# An antibody Fv against a DUF86 protein from Desulfofervidus auxilii

## The starting interface

The starting design was an antibody Fv set against a largely helical face of the target, a DUF86-containing protein from Desulfofervidus auxilii.

Target sequence: MILKERIIKERVKELKEVIENLKEISQLSQDEFVSSYKHYWLAERGLQLAAEILFDIGNHILAGYYKISAKDYEDILDKLKEMKVISPNLRNRLLGLGGFRNILVHEYLIIDRNKIYDELKTGLIDFEDFIKETISWLKKVK

Starting design: VH: EVQLQESGTELVKPGASVKISCKASGYLSYSKSVHWVKQRPEQGLEWIGYISTQNGYTKYNEKFKVKATLTADQSSSTAYMQLNSLTSEDSAVYFCKREFSWFYWIDYWGQGTTLTVSS VL: DIELTQSPSSLSASLGGKVTITCKASQDVYNQLGWYQHKPGKGPRLLIHYTSTLQPGIPSRFRGSGSGRDYSFSISNLEGGDIATYYCLQDYSQETFGGGTKLEIK

All structures and changes in binding described here were predicted by computation, and none was measured. Numbering runs sequentially along each chain. Binder residues carry a VH or VL label, and all others belong to the target.

VH made most of the contacts. Its CDR-H2 lay along target D118, K121 and T122, while in CDR-H3, VH W102 sat among target L94, G96, L97, F100 and F127. VL met the target at I110 and K115.

A script chose the substitutions, and each trial was compared with the baseline, the best design up to that point.

## CDR-H2 and its surroundings

Trial 1 combined VH Y57M + VL S93N. The tyrosine had packed against target K121 and T122, and the serine had only grazed D112 and K115. The pair came out behind in the prediction. The complex could not be placed reliably, so the new contacts were unknown, though losing a flat ring against the helix may have hurt.

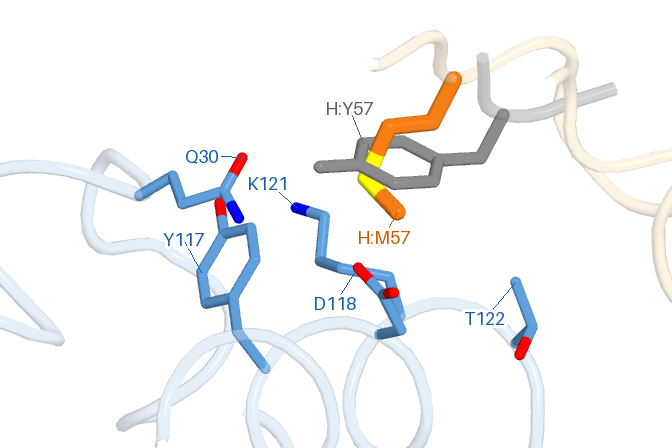
VH Y57M near target D118, K121 and T122, with the old side chain gray, the new one orange and target residues blue. Only one of the repeated predictions is pictured each time, with dashes for its possible hydrogen bonds; some don't hold up in repeat predictions, and the text doesn't count them.

In trial 2, VH S52T + VL Y92I replaced a serine resting on target T122 and a tyrosine at the fringe of I110 and D112. The prediction put this design behind. Its placement was also uncertain, leaving no structural explanation.

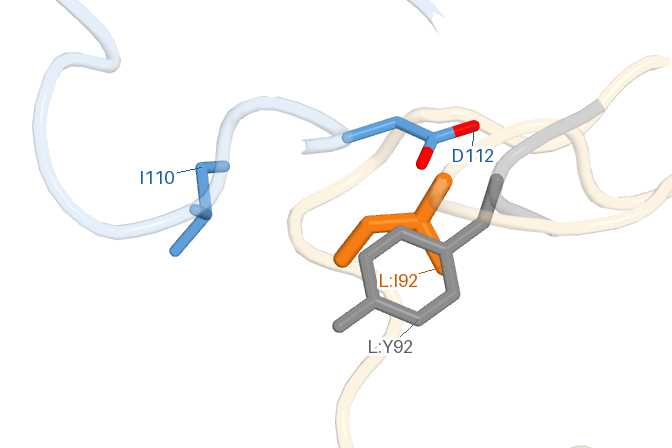
VL Y92I beside target I110 and D112.

Trial 3 made one substitution, VH E99T, at a CDR-H3 position with no lasting target contact. It came out ahead in the prediction and became the baseline. The threonine made no steady contact either, but VH W102 gained a hydrogen bond to the backbone of target R93. The benefit was presumably indirect, perhaps through loop shape or the removal of a negative charge.

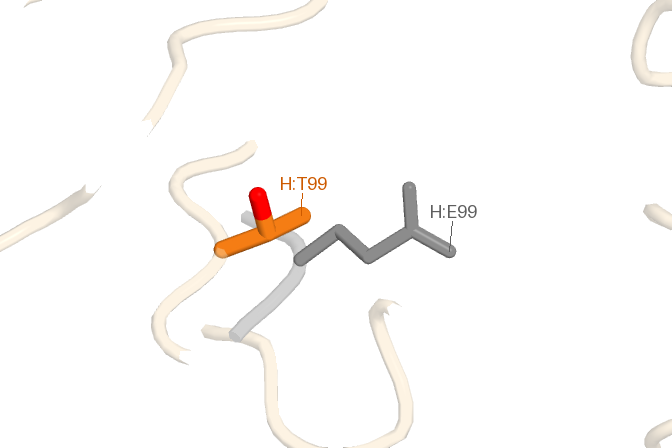
VH E99T, with no target residue close enough to draw.

Trial 4 tested VH Y57H + VL Y30W, changing the tyrosine on target K121 and T122 and the one on I110. The design fell behind in the prediction. Without a trustworthy model of the complex, it was unclear whether either new ring fitted.

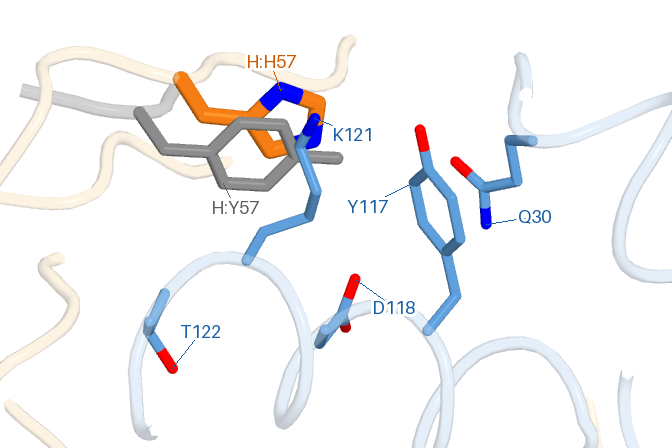
VH Y57H near target D118, K121 and T122.

Trial 5 paired VH K59Y + VH W105S. The lysine had formed a salt bridge with target D118, whereas the tryptophan had no regular target contact. This variant, too, came out behind in the prediction, with no dependable placement. Tyrosine cannot supply the lysine's charge, but losing the tryptophan might equally have unsettled CDR-H3.

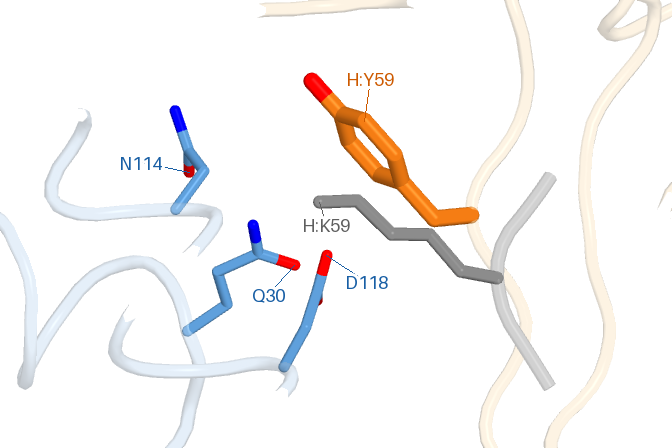
VH K59Y near target N114 and D118.

Trial 6 introduced VH K32R + VH S52D. The lysine had formed salt bridges with target E119 and D126, and the serine lay against T122. The prediction placed the pair ahead, and both were kept. Arginine preserved the salt bridges and also packed on T122, where the aspartate remained in contact. VH Y57 gained a hydrogen bond to D118. Arginine's broad charged group plausibly suited this acidic patch, although the two substitutions were not separated.

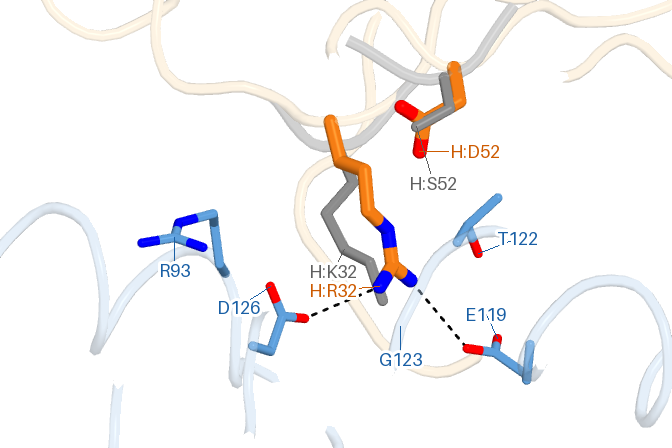
VH K32R + VH S52D among target R93, E119, T122 and D126.

## CDR-H1 and CDR-H3 near target N89 to G96

Trial 7 was VH Y30F + VH T99E, removing the hydroxyl from a ring on target N89 and restoring glutamate at a position without steady contact. It ended behind in the prediction. Phenylalanine still met N89 and glutamate still had no stable partner, but CDR-H3 lost packing on target L95, I111 and K115. Given trial 3, the glutamate was a reasonable suspect.

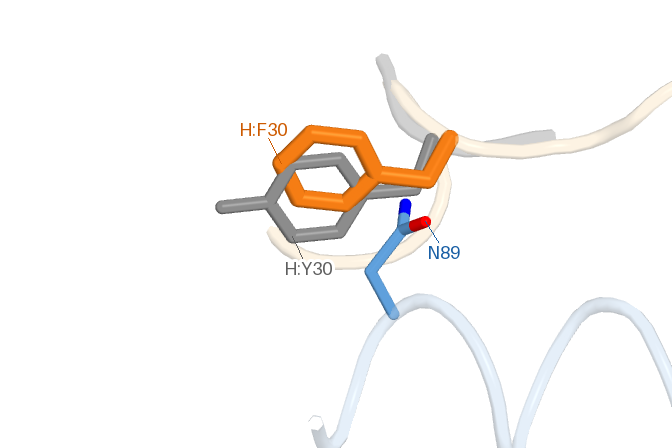
VH Y30F beside target N89.

In trial 8, VH Y30T + VH Y104N exchanged tyrosines on target N89 and G96 for small polar residues. This design came out ahead in the prediction and took over as the baseline. Threonine kept the N89 contact and hydrogen-bonded to N92, while asparagine bonded to the backbone of L95. Those bonds may have outweighed the packing that neighbouring residues lost on L95 and E119.

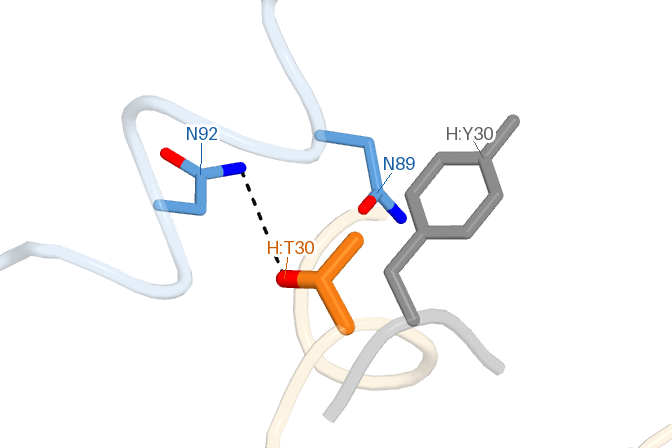
VH Y30T beside target N89 and N92.

## VL at the target loop around I110

Trial 9 changed only VL Y92N. In this baseline the tyrosine packed on target I110, I111 and D112. The variant came out far behind in the prediction. Asparagine merely brushed D112 and K115, and VL Q32 lost its hydrogen bond to the I110 backbone. A broad ring probably covered this partly hydrophobic loop in a way that a short amide could not.

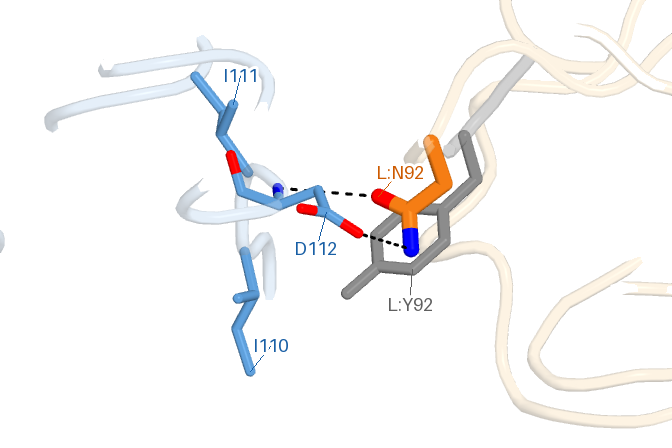
VL Y92N beside target I110, I111 and D112.

Trial 10 joined VH N104S + VL Y30R, replacing the asparagine bonded to the target L95 backbone and the tyrosine on I110. The pair came out about level in the prediction and was not kept. Serine only skimmed L95 and G96, arginine only skimmed L109 and I110, and the VL Q32 bond again disappeared. The contacts did not explain why these losses cost so little.

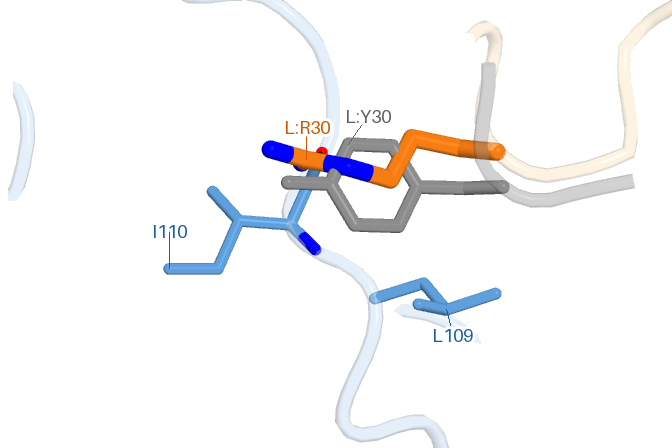
VL Y30R beside target L109 and I110.

## VH along the target helix from K115 to D126

Trial 11 tried VH T30F + VH Y57F. The threonine had touched target N89 and bonded to N92, while the tyrosine had bonded to D118 and packed on D118, K121 and T122. The prediction left this pair behind. The new rings packed on N89 and N92 and on K121 and T122, respectively, but neither could form the old hydrogen bond. The missing hydroxyls likely mattered more than the contacts CDR-H3 gained.

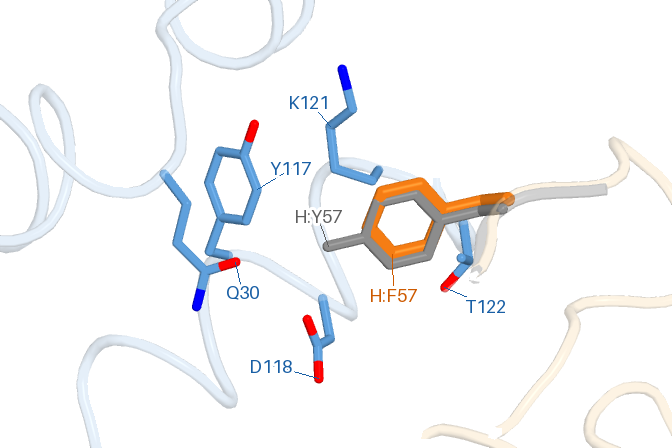
VH Y57F near target D118, K121 and T122.

Trial 12 combined VH D52T + VH W102Y. The aspartate had rested on target T122. The tryptophan had lain among L94, G96, L97, F100, E119, G123 and F127, with hydrogen bonds to D126 and the R93 backbone. The design came out behind in the prediction. Threonine stayed on T122, but tyrosine lost those bonds and no longer reached G123 or F127. It may have filled the same site less well, although threonine at VH 52 had also featured in the setback of trial 2.

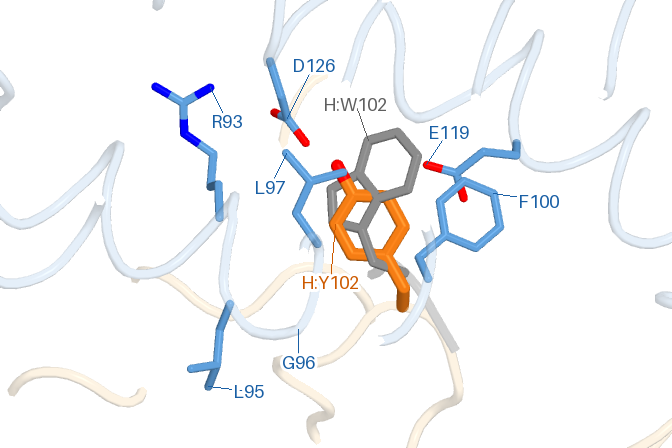
VH W102Y among target R93, L97, F100, E119 and D126.

## CDR-H3 and the patch around target F100

In trial 13, VH Y50L + VH F103L altered a tyrosine in glancing contact with target D118 and a phenylalanine on F100, I111 and K115. The result was far behind in the prediction. VH L50 remained marginal, while VH L103 packed on target F100 and I103 but left I111 and K115. A branched leucine may have fitted that site poorly, or the tyrosine may have supported the neighbouring loops.

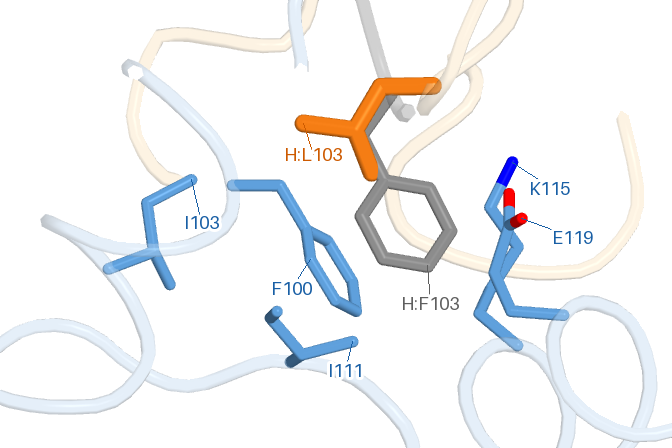
VH F103L among target F100, I103, I111 and K115.

Trial 14 made VH S33I + VH W102L. The serine had no consistent target contact, and the tryptophan still held its hydrogen bonds and its extensive packing around target L97 and F100. The pair came out ahead in the prediction and became the baseline. The binder shifted, with isoleucine on T122 and leucine on D118 and T122. VH F103 now occupied much of the tryptophan's former site, so the gain probably reflected a different overall fit. It came even though VH R32 now sat near the like-charged target R93.

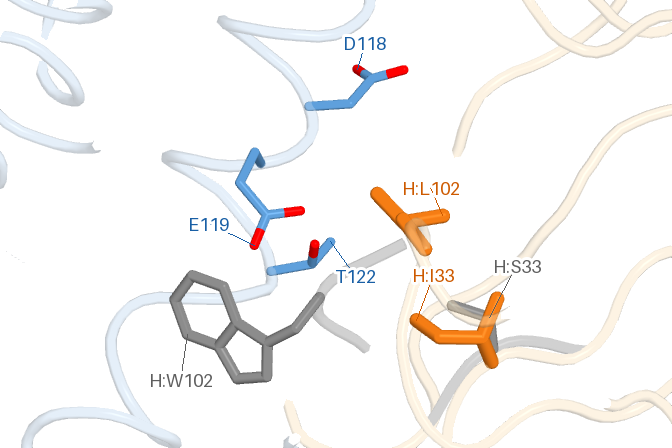
VH W102L + VH S33I near target D118, E119 and T122, with the old binder laid onto the new pose.

Trial 15 tested VH T53S + VH F103M. The threonine had no settled target contact, and the phenylalanine lay on target L94 through L97, F100 and E119. The prediction put this design ahead, and both substitutions were kept. Serine likewise made no steady contact, and methionine retained G96, L97, F100 and E119. VH Y27 gained a hydrogen bond to N92, and VH S101 packed on R93. A flexible methionine may have let the loop settle, though the serine could also have contributed.

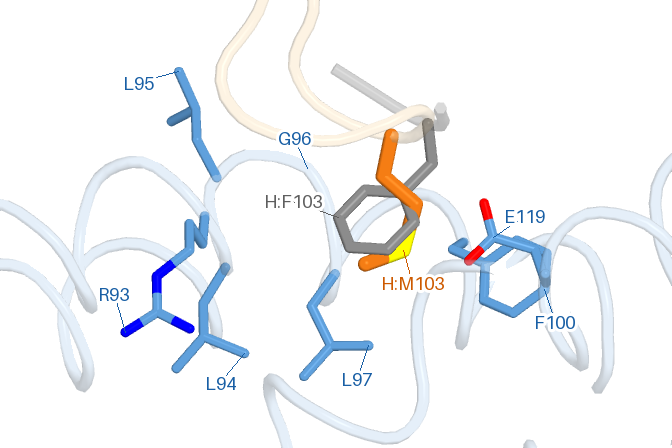
VH F103M among target L95, G96, L97, F100 and E119.

## The final design and what the target favored

The design from trial 15 was the best overall and came out far ahead of the start in the prediction, with a confidently modelled interface. It carried VH Y30T + K32R + S33I + S52D + T53S + E99T + W102L + F103M + Y104N, with VL unchanged.

Final design: VH: EVQLQESGTELVKPGASVKISCKASGYLSTSRIVHWVKQRPEQGLEWIGYIDSQNGYTKYNEKFKVKATLTADQSSSTAYMQLNSLTSEDSAVYFCKRTFSLMNWIDYWGQGTTLTVSS VL: DIELTQSPSSLSASLGGKVTITCKASQDVYNQLGWYQHKPGKGPRLLIHYTSTLQPGIPSRFRGSGSGRDYSFSISNLEGGDIATYYCLQDYSQETFGGGTKLEIK

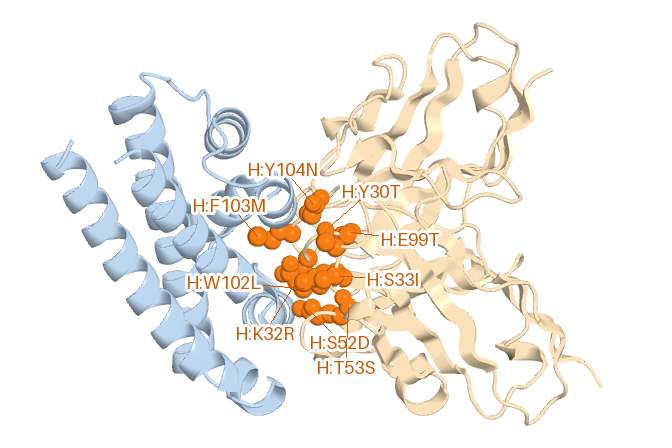
The whole final complex, with the target pale blue, the binder pale orange and side chains that differ from the start as orange spheres.

Most substitutions came in pairs, so the clearest preferences were the isolated ones: the predictions favored threonine over glutamate at VH 99, and tyrosine over asparagine at VL 92 against the target I110 loop.

Along the target helix, they favored polar partners for D118 (VH Y50, Y57 and K59), a positive charge for D126 (VH R32), and aliphatic packing on T122 (VH I33 and L102) beside VH D52. The patch at target G96, L97 and F100 held a hydrophobic side chain, finally VH M103. The edge from target N89 to L95 suited small hydrogen-bonding residues such as VH T30 and N104.

The predictions argued against replacing VH Y57, K59 or Y50, and against phenylalanine at VH 30, threonine at VH 52, tyrosine at VH 102 or leucine at VH 103, though each was tried only alongside another substitution.